User: How does a nanobody get a grip on a surface where acidic and basic side chains lie among exposed aromatic rings? The target is a YlxR family protein from Spiroplasma.

Target sequence: MKNYKKIPMRKCVVSHEILPKKELIRIIKNKDGKIFVDHSNKANGKGAYIQPKIALVNEAKKTKALEKALQTKISDEIYQAIISEIENYWD

Starting nanobody: QVQLQESGGGLVQAGGSLRLSCAASGRTFSNFAMGWFRQAPGKEREFVAAIGMGGSKTNYADSVKGRFTISRDNAKNTVYLQMNSLKPEDTAVYYCAAALGPWPSDDYDYWGQGTQVTVSS

The predicted pose of the binder on its target:
């Protein structure tokens, strides 16, 4: 009851589950229109969040969930970067 | 929230083996990196071993390399620490811990109550 600070929560664009931001991979579109995986969680721009699961990344590619969330085309290179993030830092 | 409960501690002769278990309840276990820590009386808590959320990435303290093996079973929401060739210096309370976020983890967000391991000479 002493602290009212809430844990930052975000929705996974594929599962629609609301999870702590810390559990999600952030994909950002910055002010220059560049799209990248924001490993630091500190980049400025519009973010979309996905759970670090390969199956959900594959589903996102099929459904264009990231394209819808960021309102832009997402290259295959970005999807591979998300998979690499998972393999290097989330497995 | 996540609750962690260790088990498998006890008294064992030097050179012997124990397997510790840590059962997780609450949120999905496969979303966490897991670690084991230990604390002997009068000493600071020290890192023992960690395992990534998928089970493929591991790290060990130098003092336990080759003797201890961390593993996990995500279907059973359980992490294990197989401790072989035990020494009196391994005597401690062993804690299971869970970390949010990417590997490698340097902060652990949830902790168990601990299980006592005592190695007699």
């Amino acid at each position: 009851m002493k602290n009212y600070k809430k844990i930052p929560m975000r929705k996974c664009v594929v599962s629609h589950e609301i999870l702590p931001k810390k559990e999600l991979i952030r994909i950002i579109k910055n002010k220059d229109g560049k799209i990248f995986v924001d490993h630091s969680n500190k980049a400025n721009g519009k973010g979309a969040y996905i759970q670090p699961k390969i199956a959900l990344v594959n589903e996102a590619k099929k459904t264009k969930a990231l394209e819808k969330a960021l309102q832009t085309k997402i290259s295959d290179e970005i999807y591979q970067a998300i998979i690499s993030e998972i393999e290097n830092y989330w497995d | 929230q996540v609750q962690l409960q260790e088990s498998g501690g006890g008294l064992v002769q030097a050179g012997g083996s124990l397997r510790l278990s840590c059962a997780a309840s609450g949120r999905t276990f496969s979303n966490f990196a897991m670690g084991w820590f230990r604390q002997a009386p009068g000493k600071e808590r020290e890192f023992v071993a960690a395992i990534g959320m998928g089970g493929s990435k591991t790290n060990y303290a130098d003092s336990v390399k080759g003797r201890f093996t961390i593993s996990r079973d995500n279907a059973k929401n359980t992490v294990y620490l197989q401790m072989n060739s035990l020494k009196p210096e391994d005597t401690a309370v062993y804690y299971c811990a869970a970390a949010l976020g990417p590997w490698p983890s340097d902060d652990y967000d949830y902790w168990g109550q601990g299980t006592q391991v005592t190695v007699s000479s």

Expert: It has to cover the rings while finding partners for any charged or polar groups that lose their water. The starting design sets CDR2 against the target's Trp90 and Asp91, while CDR3 spans Tyr89, His39, Lys22 and Glu23. Numbering is sequential along each chain, not an antibody scheme. All structures and binding outcomes here are computed, not measured.

User: What happens with G52H and D109A?

Expert: Predicted binding is weaker. Gly52 in CDR2 only grazes the target's Asp91, while Asp109 in CDR3 forms a salt bridge with its Lys22. Histidine adds bulk and alanine removes the charge, but without a reliable pose neither can be singled out.

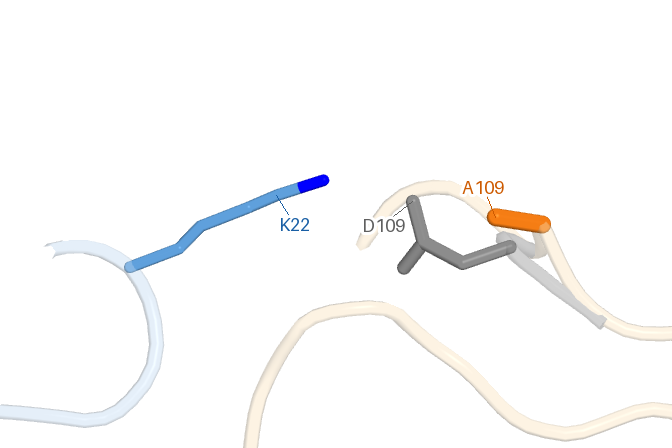
D109A near the target's Lys22, overlaid on the earlier pose, with the old side chain gray, the new one orange and target residues blue. Here and below, any dashes link polar atoms that lie close in one sampled model; a bond that most other predictions lack is treated as absent in the text.

User: And L100Y with P102Y, both in CDR3?

Expert: The pair is predicted to impair binding. Leu100 rests against the target's Lys22 and Glu23, and Pro102 against its His39, Tyr89 and Trp90. Two large rings may be hard to accommodate, though their placement is uncertain.

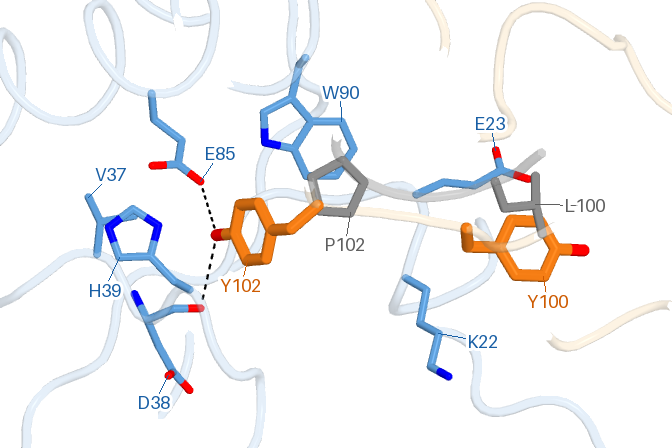
L100Y and P102Y with the target's Lys22, Glu23, His39 and Trp90.

User: What about G54W and S56D in CDR2?

Expert: They are predicted to be harmful. The Gly54 backbone and Ser56 side chain both hydrogen-bond to the target's Asp91. No dependable pose emerges, but tryptophan could crowd the loop and aspartate could repel that acid.

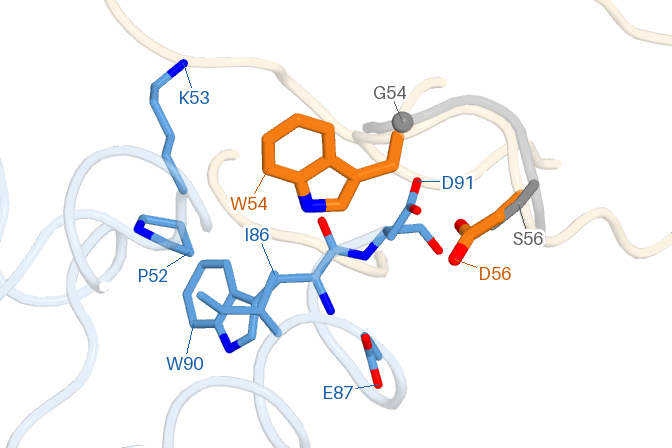
G54W and S56D overlaid on the earlier pose, near the target's Trp90 and Asp91.

User: How does P102R with W103L fare?

Expert: Predicted binding is stronger, and this design becomes the running best. Arg102 keeps proline's packing against the target's Tyr89 and Trp90, gives up His39 and adds a salt bridge to Glu85. Leu103 loses tryptophan's packing on that tyrosine but keeps the backbone hydrogen bond to it.

CDR2 adjusts too: Met53 gains a backbone hydrogen bond with the target's Trp90, and Gly55 and Ser56 with its Asp91. That aspartate loses its bond to the Ser56 side chain and its packing with the binder's Lys57. The new charge pair plausibly helps, but the mutations arrive together.

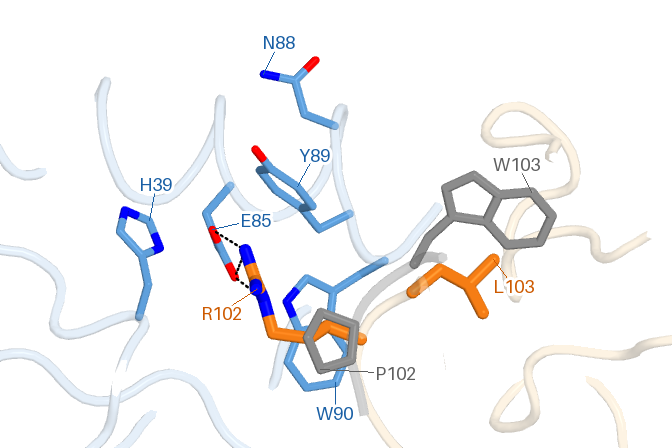
P102R and W103L with the target's His39, Glu85, Tyr89 and Trp90.

User: What does L100W do on that background?

Expert: It is predicted to impair binding. Leucine's contact with the target's Lys22 and Glu23 gives way to an uncertain pose. A broad, rigid ring probably fits poorly beside those charged side chains.

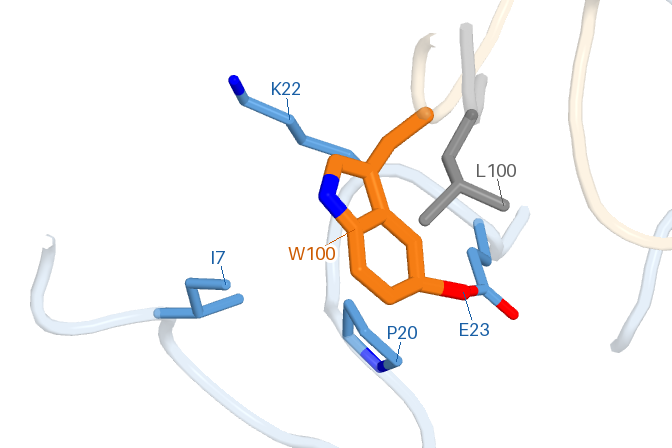
L100W beside the target's Pro20, Lys22 and Glu23.

User: And L100Y with R102Y?

Expert: Predicted binding is much weaker, and the complex cannot be placed reliably. A ring again replaces Leu100, while tyrosine at 102 lacks the charge to form arginine's salt bridge with the target's Glu85. Either could contribute.

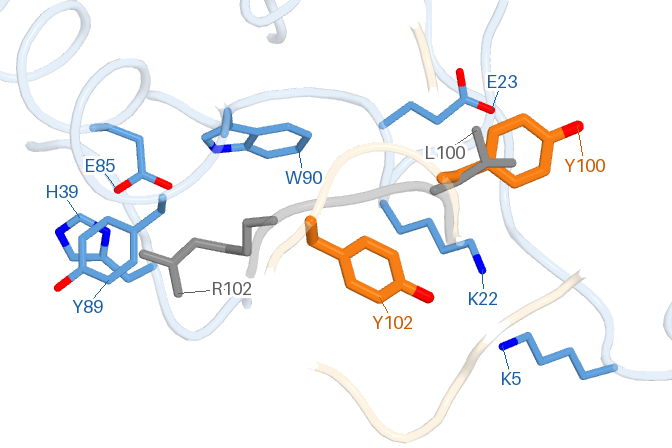
L100Y and R102Y overlaid on the earlier pose, with the target's Lys22, Glu23 and Glu85.

User: What about G52L and G54H?

Expert: These are predicted to be very harmful. Gly52 brushes the target's Trp90 and Asp91, and Gly54 bonds backbone to backbone with that aspartate. The new arrangement is unclear, but added side chains may obstruct such a close approach.

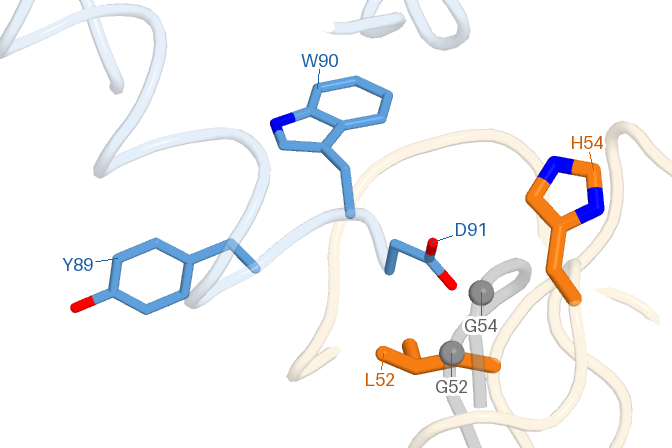
G52L and G54H near the target's Tyr89, Trp90 and Asp91.

User: And G52S alone?

Expert: Predicted binding is far weaker, with no trustworthy pose. Glycine's faint contact with the target's Trp90 and Asp91 does not explain so large a loss. Perhaps the loop needs the empty space, or a backbone shape that glycine adopts most easily.

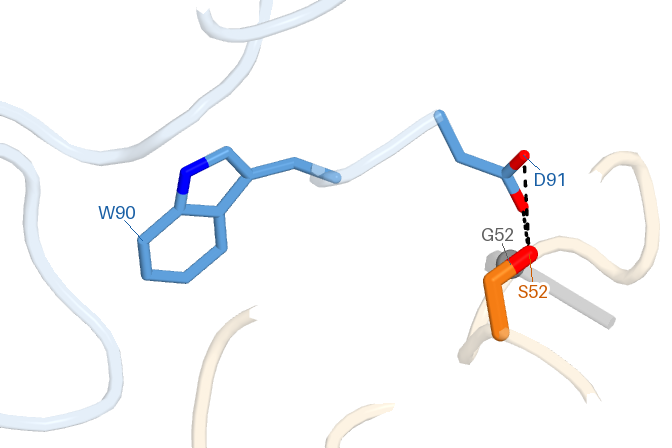
G52S beside the target's Trp90 and Asp91.

User: How about G54R?

Expert: The mutation is predicted to impair binding and leaves the pose unresolved. Arginine could in principle pair with the target's Asp91, but Gly54 binds that residue through the backbone. A side chain may disturb the turn that presents this bond.

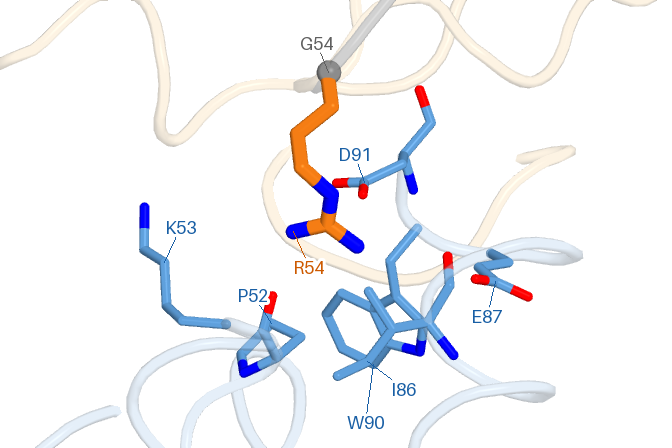
G54R overlaid on the earlier pose, near the target's Glu87, Trp90 and Asp91.

User: What follows from G55L and S56A?

Expert: Predicted binding is much weaker. Both original residues hydrogen-bond to the backbone of the target's Asp91, and Ser56 also lies against it. Leucine may restrict the turn, and alanine removes a hydroxyl, but no reliable structure separates these possibilities.

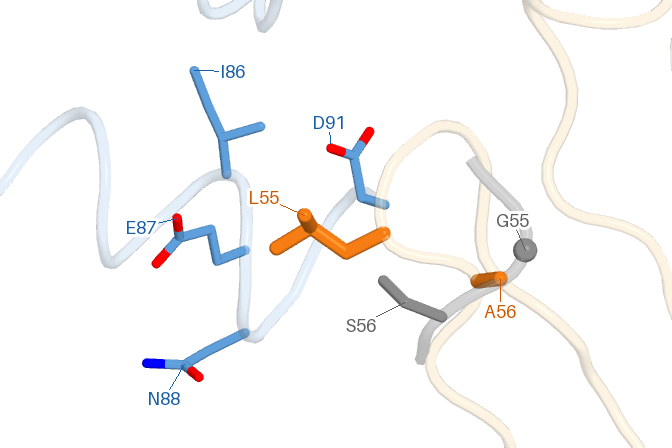
G55L and S56A overlaid on the earlier pose, near the target's Asn88 and Asp91.

User: And N31D in CDR1 with D107Y in CDR3?

Expert: Together they are predicted to impair binding severely. In the running best, Asn31 hydrogen-bonds to the target's Lys53 and Asp107 forms a salt bridge with its Lys22. Aspartate at 31 could still suit a lysine, so the charge lost at 107 is a reasonable suspect, though the pose is too uncertain to tell.

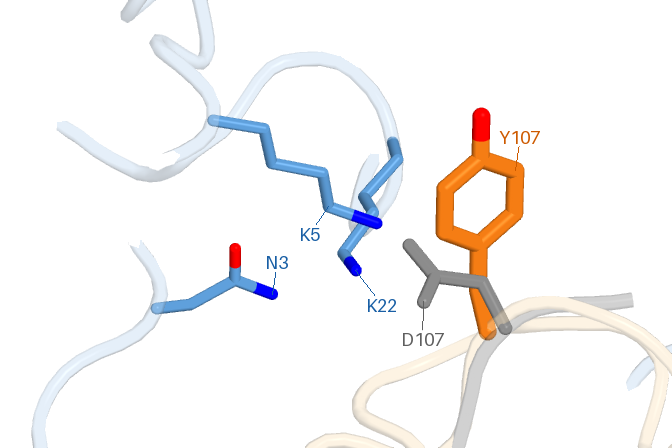
D107Y overlaid on the earlier pose, with the target's Asn3, Lys5 and Lys22.

User: What does R102K do?

Expert: It is predicted to be harmful despite keeping the positive charge, and the pose becomes doubtful. Arginine's longer reach and flat guanidinium group may let it meet the target's Glu85 while lying against Tyr89 and Trp90, a combination lysine would manage less well.

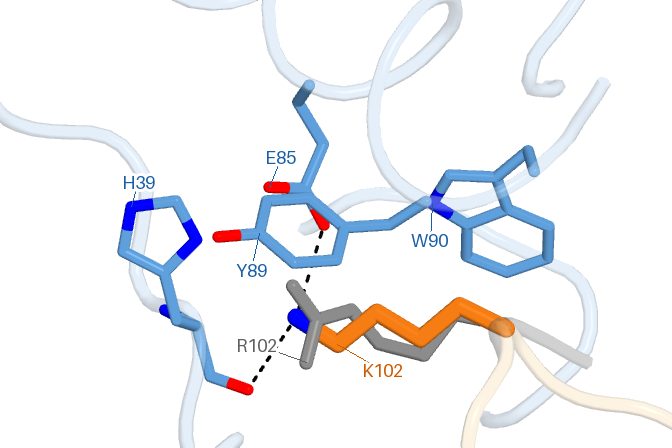
R102K among the target's His39, Glu85, Tyr89 and Trp90.

User: And R102N?

Expert: Predicted binding is far weaker, again without a settled pose. Short, neutral asparagine cannot form the salt bridge to the target's Glu85 and probably covers less of the neighboring rings.

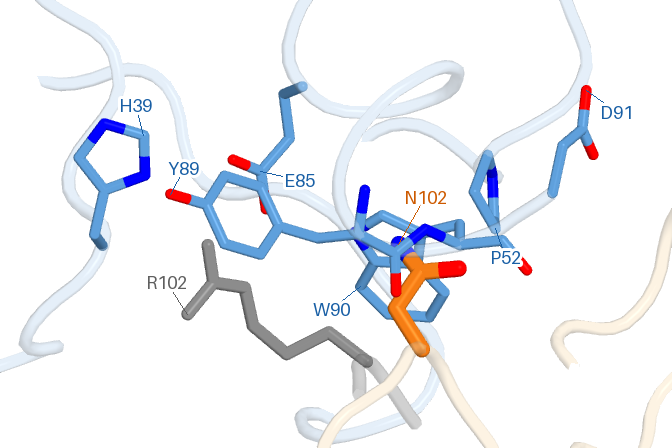
R102N overlaid on the earlier pose, with the target's Glu85, Tyr89 and Trp90.

User: What about G54S with R102Y?

Expert: The combination is predicted to be very harmful. It alters the glycine bonded to the target's Asp91 and removes the charge paired with its Glu85. The new contacts are uncertain, and both positions are already sensitive to single mutations.

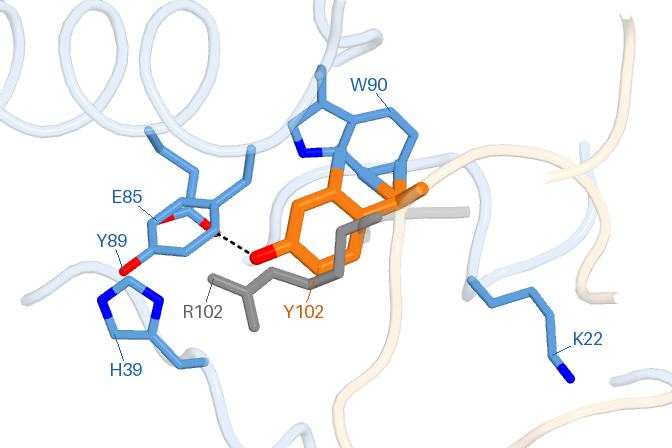
R102Y near the target's His39, Glu85, Tyr89 and Trp90.

User: How do L100N and D109L fare?

Expert: They are predicted to be harmless, with binding about level, so the running best stays. Asn100 loses leucine's contact with the target's Lys22 but touches and hydrogen-bonds to Glu23. Leu109 gives up the salt bridge to that lysine and finds no lasting partner. The new bond may offset the losses, or that bridge may matter little.

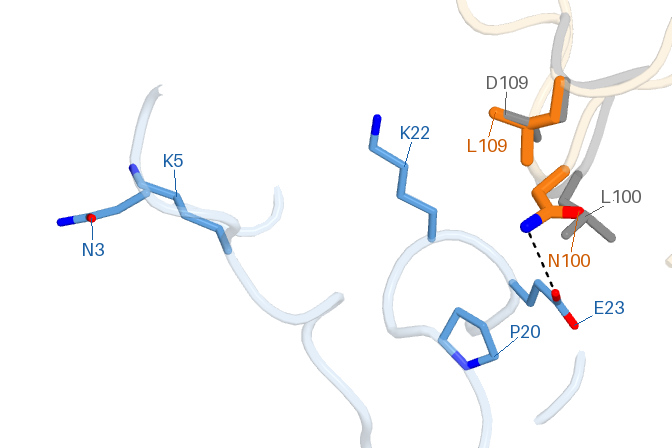
L100N and D109L with the target's Pro20, Lys22 and Glu23.

User: And K57R with G101L?

Expert: Predicted binding drops to a much weaker level. Lys57 in CDR2 makes a backbone hydrogen bond with the target's Asp91, while Gly101 in CDR3 skims its Lys22 and Trp90. Leucine is the more drastic chemical change and might crowd the loop, but no clear pose confirms this.

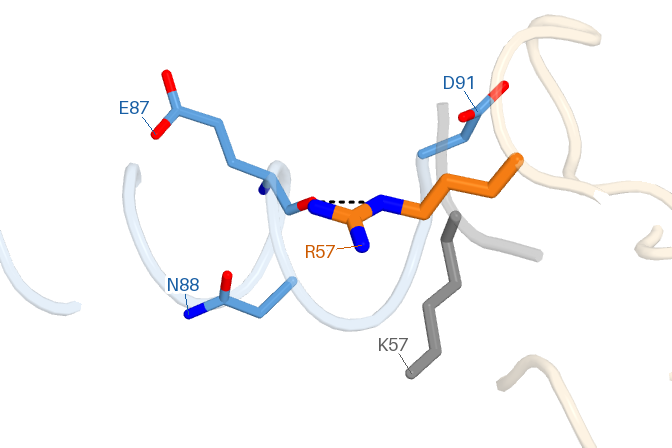
K57R near the target's Glu87, Asn88 and Asp91.

User: What happens with N31K and L100R?

Expert: They are predicted to improve binding, and both are carried into the running best. Lys31 trades asparagine's hydrogen bond to the target's Lys53 for packing against its Glu23. Arg100 keeps leucine's contacts with the target's Lys22 and Glu23, reaches Pro20 and adds a salt bridge to Glu23. Flexible, positive side chains plausibly suit this acid, though neither mutation is isolated.

The pose also shifts. The binder's Met53 leaves the target's Pro52 and loses its backbone bond with Trp90, instead packing against and hydrogen-bonding to Asp91. The binder's Gly54 exchanges its bond to that aspartate's backbone for another hydrogen bond to the same residue.

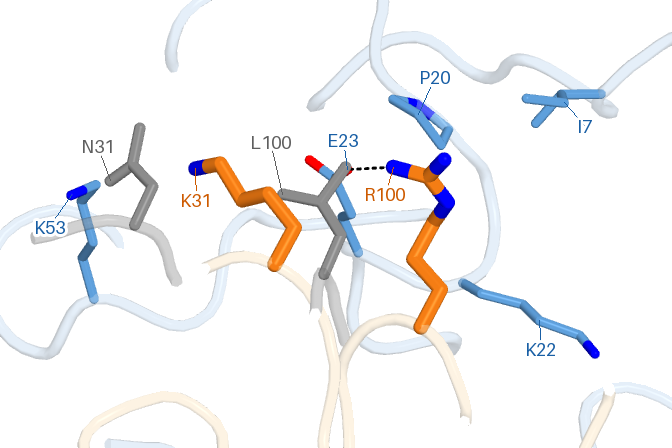
N31K and L100R with the target's Pro20, Lys22, Glu23 and Lys53.

User: What about P104I in CDR3?

Expert: It is predicted to be helpful and joins the running best. Neither proline nor isoleucine makes steady contact with the target, so direct contacts do not explain the gain. Elsewhere, the binder's Lys57 now packs against the target's Glu87. Replacing proline may let the loops settle differently.

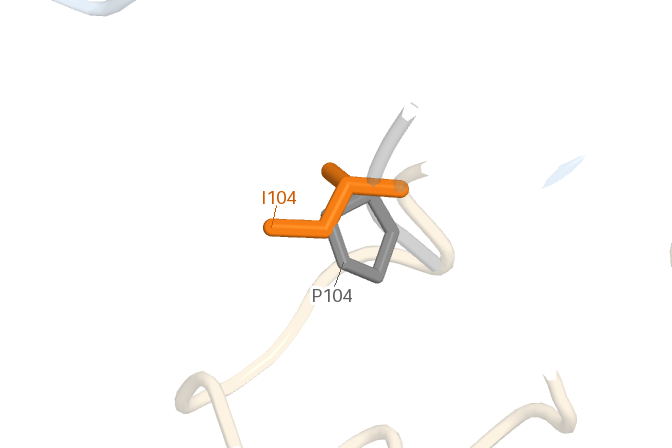
P104I, with no target residue close enough to be drawn.

User: And G52L with D107Y?

Expert: Predicted binding is far weaker, with no credible pose, and the running best stands. Gly52 only just reaches the target's Asp91, while Asp107 now forms a salt bridge with its Lys42. The design both fills the space at a sensitive glycine and removes a charge pair, so the cause could be either.

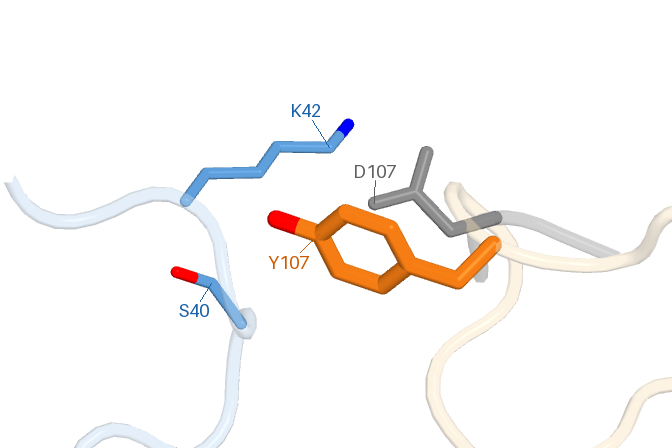
D107Y overlaid on the earlier pose, beside the target's Ser40 and Lys42.

User: Which design is best overall, and what does this target want?

Expert: The best carries N31K, L100R, P102R, W103L and P104I. Its predicted binding is far stronger than the starting design's, and its interface is modelled with confidence.

Final sequence: QVQLQESGGGLVQAGGSLRLSCAASGRTFSKFAMGWFRQAPGKEREFVAAIGMGGSKTNYADSVKGRFTISRDNAKNTVYLQMNSLKPEDTAVYYCAAARGRLISDDYDYWGQGTQVTVSS

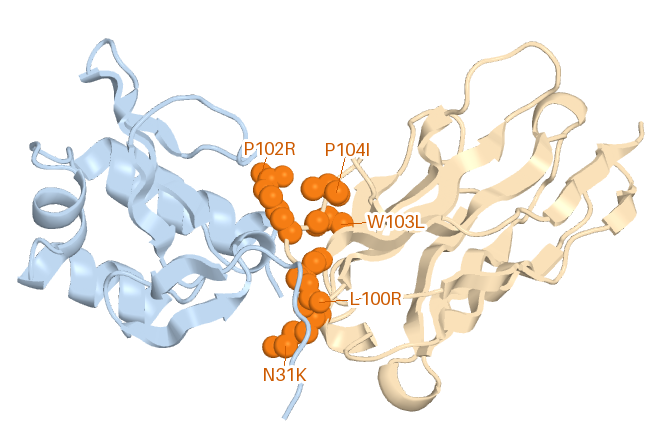
The final complex, with the target pale blue, the binder pale orange and side chains that differ from the start as orange spheres.

The predictions favor a CDR2 whose backbone gathers around the target's Asp91, with hydrogen bonds from binder positions 53 through 57. They favor glycine at 52 and 54, and more tentatively at 55 and 101. Met53 covers the target's Trp90, while Lys57 lies along the stretch from Glu87 to Asp91.

In CDR3 they favor arginine at 102, which pairs with the target's Glu85, hydrogen-bonds to His39 and packs against Tyr89 and Trp90. Leucine at 103 holds a backbone bond to that tyrosine, and isoleucine is preferred over proline at 104. Long, positive side chains at 100 and 31 suit the patch around the target's Glu23. Asp107 and Asp109 meet its Lys42 and Lys22, although the latter bridge can be lost harmlessly alongside L100N.

The predictions argue against large aromatic rings at 100, against trading Arg102 away even for lysine, and against adding side chains to the CDR2 glycines. Tyrosine at 107 also looks risky, though it appears only alongside other mutations.